The surface this binder covers is greasy in the middle and acidic around it. Leu137, Leu157, Val160 and Ile164 come from the target's helices, Met129, Asp130 and Leu131 from a loop, and Pro133 lies just beyond that loop. Among them sit the acids Glu144, Asp154 and Glu162. The target is the N-terminal domain of a co-chaperone DjlA protein from a Deltaproteobacteria bacterium.

Target sequence: MQIDAAQFTKIMYAVYERFEPASTEVCYRENGKERGKLTAPEAELVVAIAQLAVAADRVEDADERALFEQLAAHIYVHANVATTPPTLGPVEDGERRIDHLKSHAMQLQGKPSAALAYAVAYILAISDMDLDPDEGLMLEILREALGLDEEKADDLLPIVSELITPPE

The binder is an 80-residue minibinder that meets this surface with two helices. Helix 1 does most of the work: Ile18, Leu22 and Val33 cover greasy residues, His26 hydrogen-bonds to the target's Tyr122 and Asp154, and Lys15, Lys30 and Lys37 form salt bridges with Glu162, Asp154 and Glu144. Helix 2 adds Tyr59 and Tyr63 against Pro133, and Leu70, Leu73, Phe74 and Ile77 around Met129.

Starting binder sequence: MKKSKKSKKSKRKRKKKIAKLLYEAHQLMKKVVKELKAALESNDSSDGSFENSEAYEEYKKPYDELREVLKKLFKEIYSQ

The two are predicted to dock like this:
């Protein structure tokens, strides 16, 4: 699966347009910050979440590693993170992995980058078109920790579909 | 060298099929996860083997359906 920079930029815009906070109680007209760009700390969190969400047996898969590296690079470039993103390497197992994933995910609650983190993890989980029940459970844990209700997660499907469709 | 109208129409049809298959896969994945969570909450037996439980049988059907939908999705994404 190949995802180029232009395709990724379309996805970023689609996520932020759909999941930008629209509430006047949260957004101050004076500030103009309601439509945020992906920040460097958010980019690092999104990549860390994706790294933790990938099943331990898939980190050895060359195609999975290549897809993660493409997504992480695009995320860092979009957020102007100057450092090299991490590679898909050994991850913690069991409760520590889940606890760290939840800890990172909670920091994105209420932000459109929460939806981005879910979409990226989703794409990695389905990339070989063989979704293990444990990967499905991990995605559900992530959705809850990100504060995304099921309807909002379902709204990401057109965006994911566009990303996995081969380019013209 | 010139693009045909059939080629452009075929690409739109492929995109719609991928979106439909992904939606179906997602709905089946939600069923699988629901059954797995229910089984884990109710399977408090000391043997610890999920695959030998009655709960395993209840999630197996939507999981088998999910795998079939994902095979179709794979063909649409990679076989063109």
């Amino acid at each position: 699966m190949q995802i180029d920079a232009a395709q990724f930029t379309k996805i970023m815009y689609a996520v932020y347009e759909r999941f930008e906070p629209a509430s006047t109680e949260v957004c101050y007209r004076e500030n103009g910050k309601e439509r945020g760009k992906l920040t460097a700390p958010e980019a690092e969190l999104v990549v860390a979440i994706a790294q933790l969400a990938v099943a331990a047996d898939r980190v050895e898969d060359a195609d999975e590693r290549a897809l993660f590296e493409q997504l992480a690079a695009h995320i860092y470039v979009h957020a102007n993170v100057a450092t090299t993103p991490p590679t898909l390497g050994p991850v913690e197992d069991g409760e520590r992995r889940i606890d760290h994933l939840k800890s990172h995910a909670m920091q994105l609650q209420g932000k459109p980058s929460a939806a981005l983190a879910y979409a990226v993890a989703y794409i990695l989980a389905i990339s070989d078109m063989d979704l293990d029940p444990d990967e499905g459970l991990m995605l559900e844990i992530l959705r809850e920790a990100l504060g995304l209700d099921e309807e909002k997660a379902d709204d990401l499907l057109p965006i994911v579909s566009e990303l996995i469709t081969p380019p013209e | 060298m010139k693009k045909s109208k059939k080629s452009k129409k075929s690409k739109r049809k492929r995109k719609k099929k991928i979106a439909k298959l992904l939606y179906e896969a997602h709905q089946l994945m939600k069923k699988v996860v629901k059954e797995l969570k229910a089984a884990l909450e109710s399977n408090d037996s000391s043997d610890g083997s999920f695959e030998n439980s009655e709960a395993y049988e209840e999630y197996k059907k939507p999981y088998d359906e999910l795998r079939e939908v994902l095979k179709k999705l794979f063909k649409e994404i990679y076989s063109q």

Nothing here was tested in a lab: the structures are computed, and each effect is called from how a structure prediction model rates the interface. Whether any of these proteins really binds is unknown. Each mutant is compared with the working design, meaning the best predicted so far, and replaces it only if it is predicted to be better.

## Trial 1: Leu22→Gln/Gln27→Phe

Leu22 sits mid-helix 1 against the target's Leu157, Val160, Ser161 and Ile164, while Gln27 only grazes Asp154. What if Leu22 becomes polar and Gln27 aromatic?

Result: The modelled interface deteriorates sharply, and the working design stays. The model no longer settles on a placement it trusts, so the new side chains have no contacts to read. A likely reason is that glutamine is a poor match for the greasy residues leucine covered, though the pair was not separated.

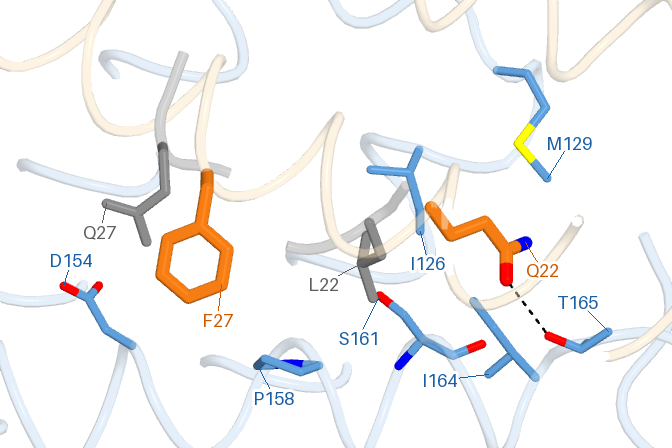
Leu22→Gln and Gln27→Phe near the target's Ile126, Asp154, Ser161 and Ile164, with old side chains gray, new ones orange and target residues blue. Only one of the repeated predictions is pictured each time, with dashes for its possible hydrogen bonds; only those that persist from model to model count as bonds in the text.

## Trial 2: Lys15→Val/Leu66→Phe

Can Lys15, near the start of helix 1, give up its charge for valine while Leu66 on helix 2 grows into phenylalanine?

Result: Predicted affinity is essentially unchanged, so the working design is kept. Lys15 had a salt bridge with the target's Glu162; Val15 rests on Thr165 instead. Phe66 makes fuller contact with Leu131, which Leu66 only grazed, and Arg67 gains a salt bridge with Asp130. Against that, Lys11, Leu22 and Met29 each lose a contact. Gains and losses may simply offset each other.

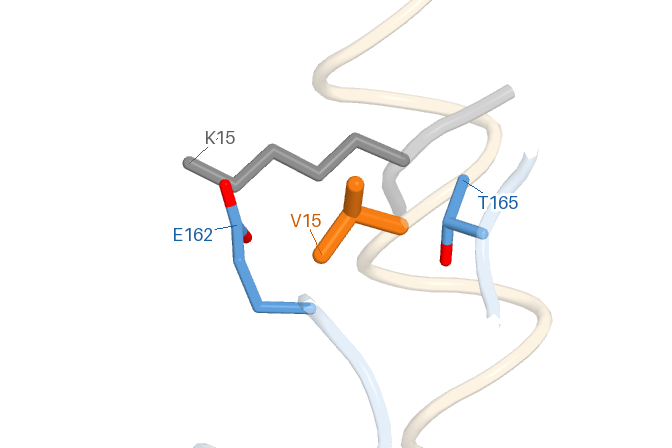
Lys15→Val beside the target's Glu162 and Thr165.

## Trial 3: Met29→Pro/Leu40→Phe

Met29 lies in the middle of helix 1, touching the target's Leu131 and Gly136. Leu40, further along, has only slight contact with Leu137. What do proline and phenylalanine do there?

Result: This mutant is a far poorer predicted binder, and the working design carries on. No reliable placement remains. Proline disrupts helices, so a damaged helix 1 is the likeliest explanation, but the phenylalanine was never tried without it.

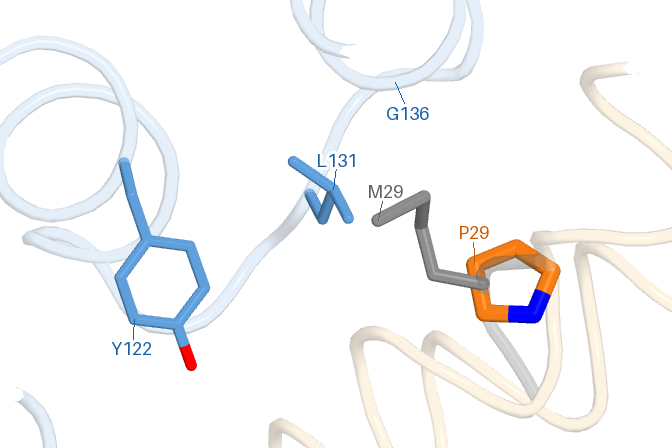
Met29→Pro with the target's Tyr122, Leu131 and Gly136.

## Trial 4: His26→Ile

His26 hydrogen-bonds to the target's Tyr122 and Asp154 and also lies against Tyr122 and Leu157. Would a purely greasy side chain serve as well?

Result: No; the mutation is predicted to weaken binding severely, and the working design is unchanged. The model loses confidence in where the binder sits. This is a single mutation, so the effect belongs to position 26. Isoleucine's side chain cannot hydrogen-bond, which probably leaves Tyr122 and Asp154 without their partner.

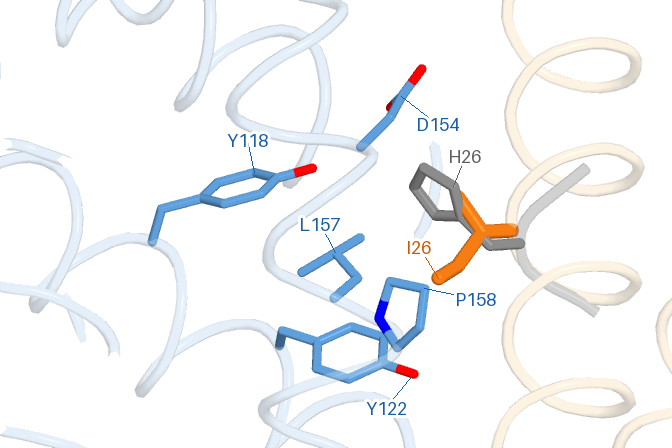
His26→Ile among the target's Tyr118, Tyr122, Asp154 and Leu157.

## Trial 5: Leu22→Asn/Gln27→Arg

Position 22 is revisited with a shorter polar side chain, and position 27 receives a positive charge close to the target's Asp154. Does this pairing fare differently from the first?

Result: Predicted affinity again drops steeply, and the working design holds. As before, there is no dependable pose. Both mutants put a polar amide at 22 with quite different residues at 27, which points to the lost leucine as the shared problem. That remains an inference, since position 27 changed both times.

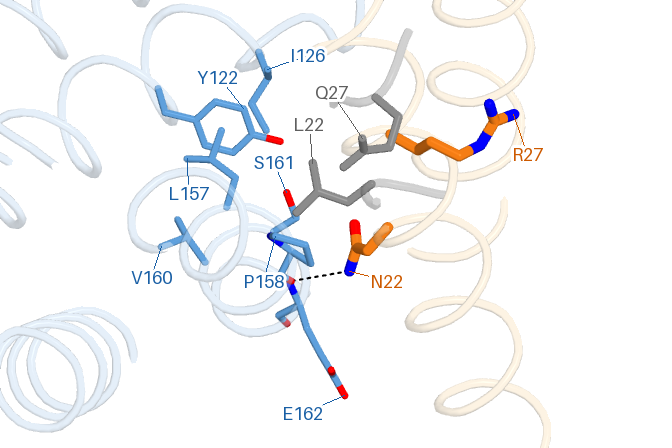
Leu22→Asn and Gln27→Arg facing the target's Ile126, Leu157, Val160 and Ser161.

## Trial 6: Val32→Thr/Ala55→Glu

Val32 on helix 1 touches the target's Pro133; Ala55, at the start of helix 2, has no steady contact. What follows from making both more polar?

Result: The modelled interface neither gains nor loses noticeably, so the working design remains. Thr32 lets go of Pro133, and Glu55 reaches nothing. Tyr59 also leaves Pro133, while Tyr63 gains Asp132 and Arg67 pairs with Asp130. The new contacts with acidic residues may make up for the greasy ones lost.

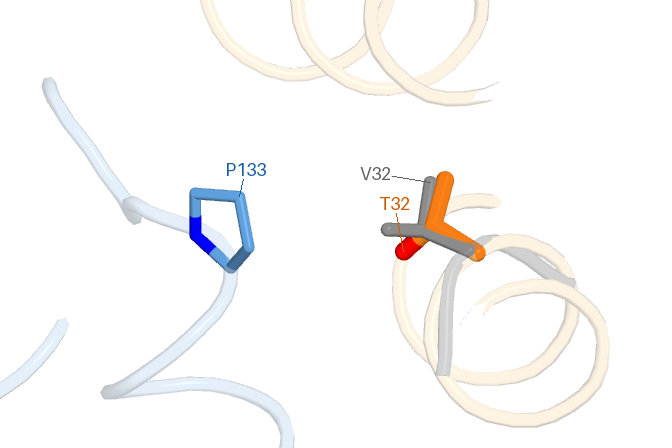
Val32→Thr next to the target's Pro133.

## Trial 7: Lys11→Arg

Lys11, at the start of helix 1, lies along the target's Glu168, near the end of the target chain. Does arginine, with the same charge, do more?

Result: It makes no real difference to predicted affinity, and the working design stays. Arg11 contacts Pro167 rather than Glu168, and Leu22 loses its touch on Ile164. One positive side chain has replaced another, so a small effect is unsurprising.

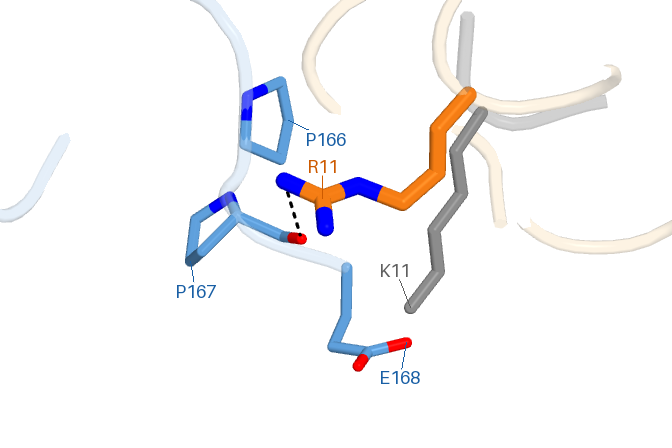
Lys11→Arg near the target's Pro166, Pro167 and Glu168.

## Trial 8: Lys11→His/Lys30→Arg

Now position 11 takes histidine, while Lys30, which forms a salt bridge with the target's Asp154, becomes arginine. What does the pair do?

Result: This mutant is a better predicted binder and becomes the working design. His11 contacts both Pro167 and Glu168. Arg30 keeps the salt bridge with Asp154 and adds one with Glu150. That second acidic partner is a plausible source of the gain, but the two mutations came together, so neither can claim it.

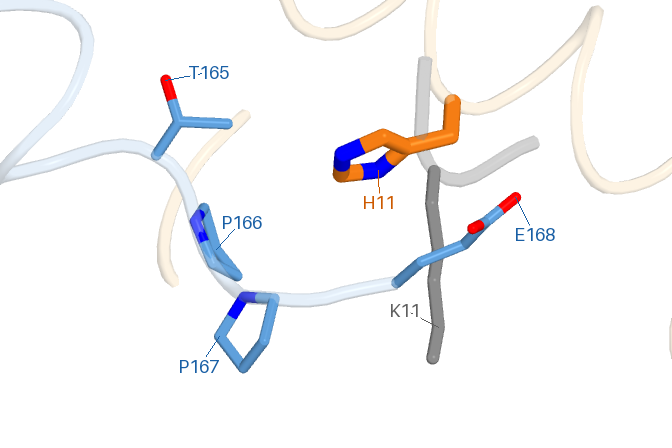
Lys11→His beside the target's Thr165, Pro166, Pro167 and Glu168.

## Trial 9: Arg67→Tyr

Arg67, on helix 2, has no steady contact in the working design, though acidic Asp130 is in reach, as earlier mutants showed. Is tyrosine more useful?

Result: The mutation is predicted to weaken binding, so the working design is retained. Tyr67 only brushes the target's Met129. Elsewhere, Val32 loses Pro133 and Ile77 loses Met129, while Tyr78 shifts to Met1, hydrogen-bonding to its backbone. Removing a positive charge near acidic residues may contribute.

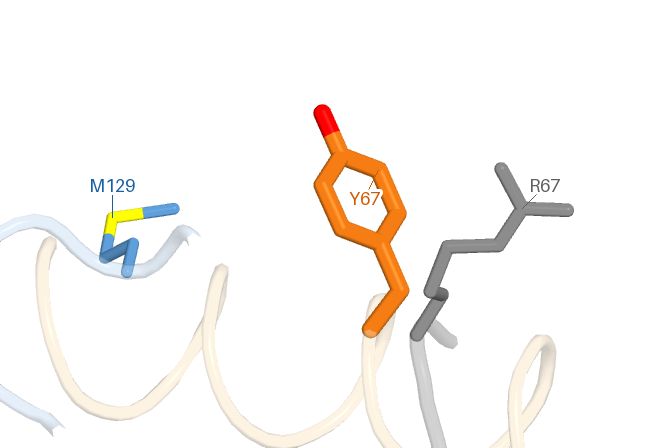
Arg67→Tyr with the target's Met129.

## Trial 10: Tyr23→Lys

Tyr23 on helix 1 sits at the edge of the interface, just grazing the target's Leu157. Can a lysine stand in?

Result: Predicted affinity decreases, and the working design is kept. Lys23 grazes Leu157 just as lightly, so the direct contact doesn't explain the drop. The wider changes match those of the Tyr67 mutant: Val32 leaves Pro133, Ile77 leaves Met129, and Tyr78 moves to Met1.

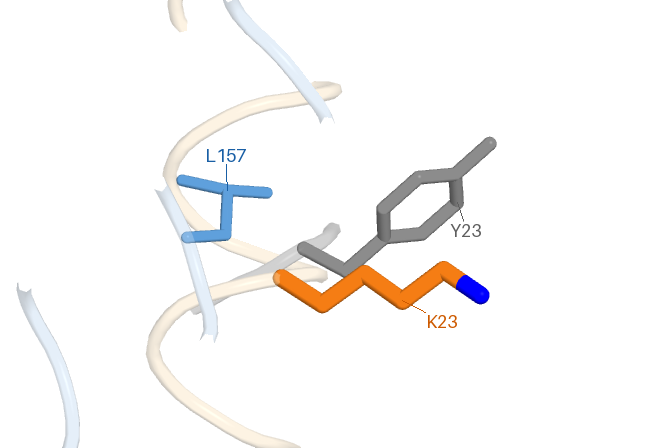
Tyr23→Lys close to the target's Leu157.

## Trial 11: Arg30→Glu/Tyr59→Glu

Arg30 bridges the target's Glu150 and Asp154; Tyr59 on helix 2 covers Pro133. What if both become glutamate?

Result: The modelled interface deteriorates badly, and the working design survives. No trustworthy pose is left. At position 30, a negative side chain would face two negative partners, so repulsion is a reasonable suspect. The glutamate at 59 may share the blame.

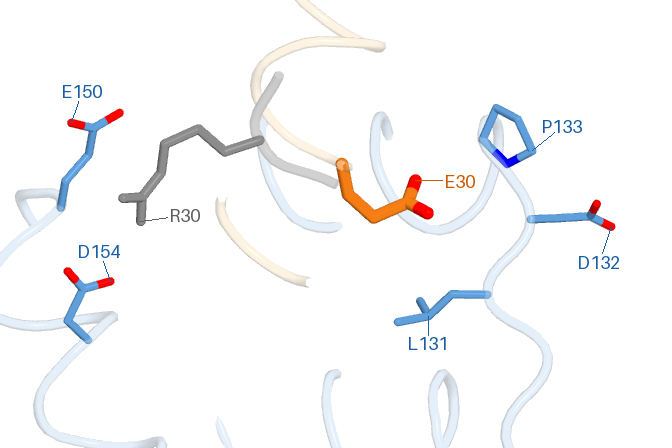
Arg30→Glu, laid onto the earlier design's pose, with the target's Glu150 and Asp154.

## Trial 12: Tyr59→Trp

Does a larger aromatic ring at position 59 make more of the target's Pro133?

Result: Predicted affinity barely moves, and the working design stands. Trp59 keeps the contact with Pro133, as one aromatic replacing another might. Tyr63 gains a hydrogen bond to the backbone of Leu131, while Val32 loses its hold on Pro133.

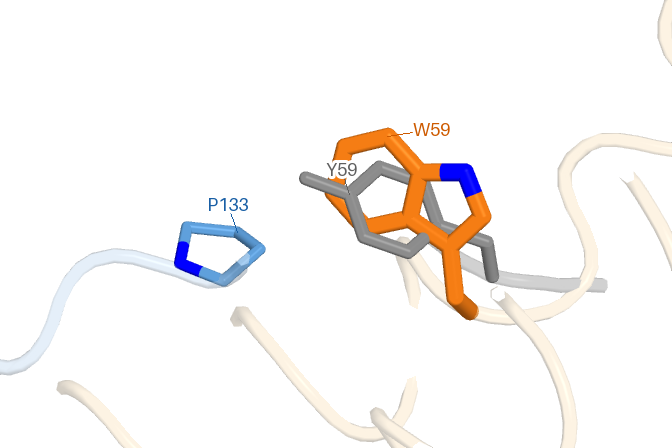
Tyr59→Trp against the target's Pro133.

## Trial 13: Tyr59→Ala

If the ring is removed altogether, does the interface miss it?

Result: Hardly; this mutant is predicted to bind about as well as the working design, which remains in place. Ala59 no longer reaches Pro133, and Lys15 drops Thr165, while the backbone of Ala19 gains a hydrogen bond to Ser161. Pro133 keeps other binder neighbors, which may be why the loss is tolerated.

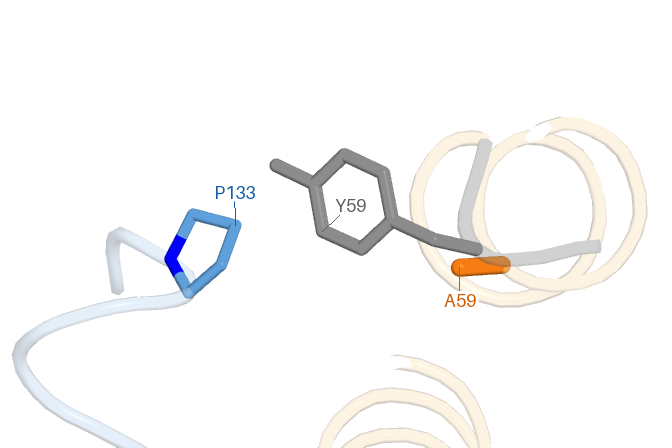
Tyr59→Ala by the target's Pro133.

## Trial 14: Ile18→Thr/Val32→Ile

Ile18 on helix 1 covers the target's Ile164 and Thr165, and Val32 touches Pro133. What happens when the first becomes smaller and more polar and the second larger?

Result: Predicted affinity falls heavily, and the working design is untouched. The whole pose shifts, and neither new side chain keeps a steady contact. Arg14, Lys15 and Leu22 each lose one too, and Arg30, though it gains Glu140, ends up near the like-charged Arg143. Losing greasy cover at 18 is a likely factor, but the mutations were not separated.

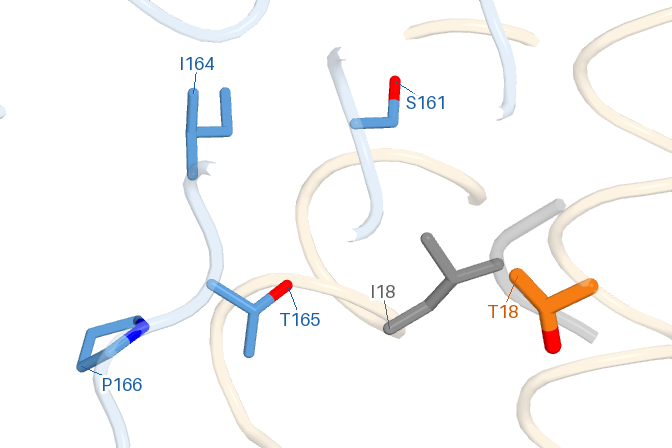
Ile18→Thr with the target's Ser161, Ile164, Thr165 and Pro166.

## Trial 15: Ile77→Val

Ile77, near the end of helix 2, touches the target's Met129, Ile164 and Pro166. Can a slightly smaller side chain do its job?

Result: The mutation is predicted to strengthen binding, and this mutant becomes the working design. Val77 keeps only Met129. Over on helix 1, however, Leu22 trades Ile164 for Ile126, and Met29 picks up Asp132 and Pro133. The smaller side chain may let the neighbors settle better, though the contacts don't prove it.

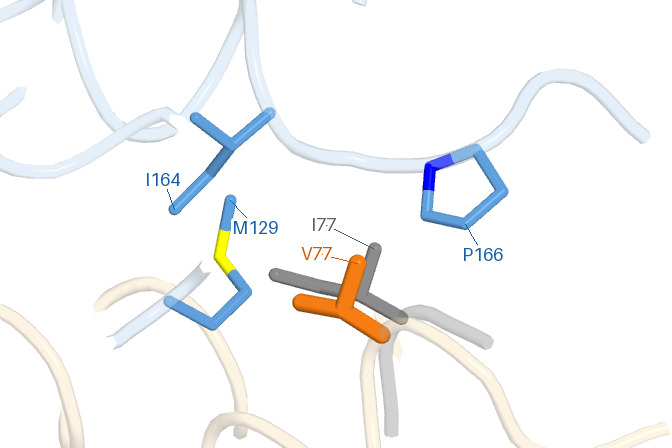
Ile77→Val among the target's Met129, Ile164 and Pro166.

## Trial 16: Arg67→Tyr

The tyrosine returns, but in the new working design Arg67 holds a salt bridge with the target's Asp130. Does the changed setting alter the answer?

Result: Tyr67 again makes a poorer predicted binder, and the working design stays. The salt bridge goes, Tyr67 finds no steady contact, and Leu22 loses Ile126. An uncharged tyrosine cannot replace that ionic pairing, which probably explains part of the drop.

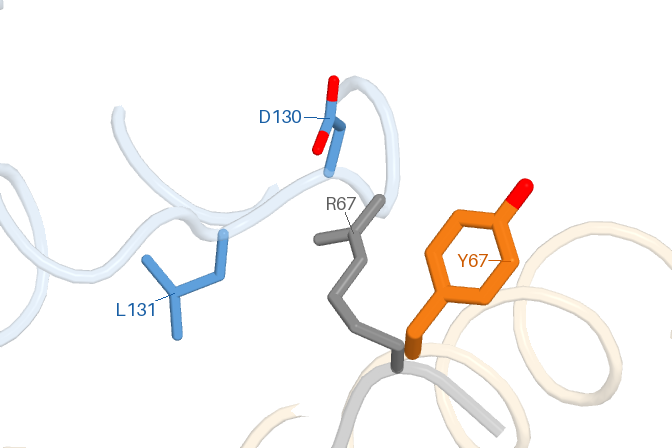
Arg67→Tyr near the target's Asp130 and Leu131.

## The final design

The best predicted binder is therefore the Ile77→Val mutant, which also carries Lys11→His and Lys30→Arg. Its modelled interface is far better than the starting one.

Final binder sequence: MKKSKKSKKSHRKRKKKIAKLLYEAHQLMRKVVKELKAALESNDSSDGSFENSEAYEEYKKPYDELREVLKKLFKEVYSQ

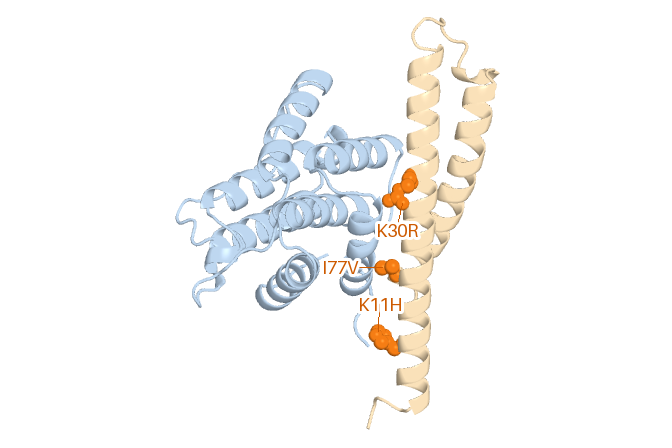
The whole final complex, target pale blue and binder pale orange, with the side chains that differ from the start as orange spheres.

## What this target wants from a binder

The predictions favor a greasy stripe on helix 1 with positive charges beside it. Position 22 should probably stay leucine, since both polar replacements came with collapse, and position 18 likely wants a greasy side chain too. Position 26 needs histidine's hydrogen bonds to Tyr122 and Asp154; isoleucine alone was enough to ruin the pose.

Position 30 favors a positive side chain facing Glu150 and Asp154, with arginine in the best design and glutamate best avoided. On helix 2, arginine at 67 suits Asp130 and beat tyrosine twice, while valine at 77 improved on isoleucine. Tyrosine at 23 is worth keeping over lysine, for reasons the contacts leave open.

Other places are forgiving. Position 59 accepts tyrosine, tryptophan or alanine, and position 11 takes lysine or arginine equally; histidine there has been seen only alongside Arg30. Threonine at 32 and valine at 15 did no net harm, each with a partner mutation. What to avoid is polar side chains in the greasy stripe, negative charge facing the target's acids and, most likely, proline within helix 1.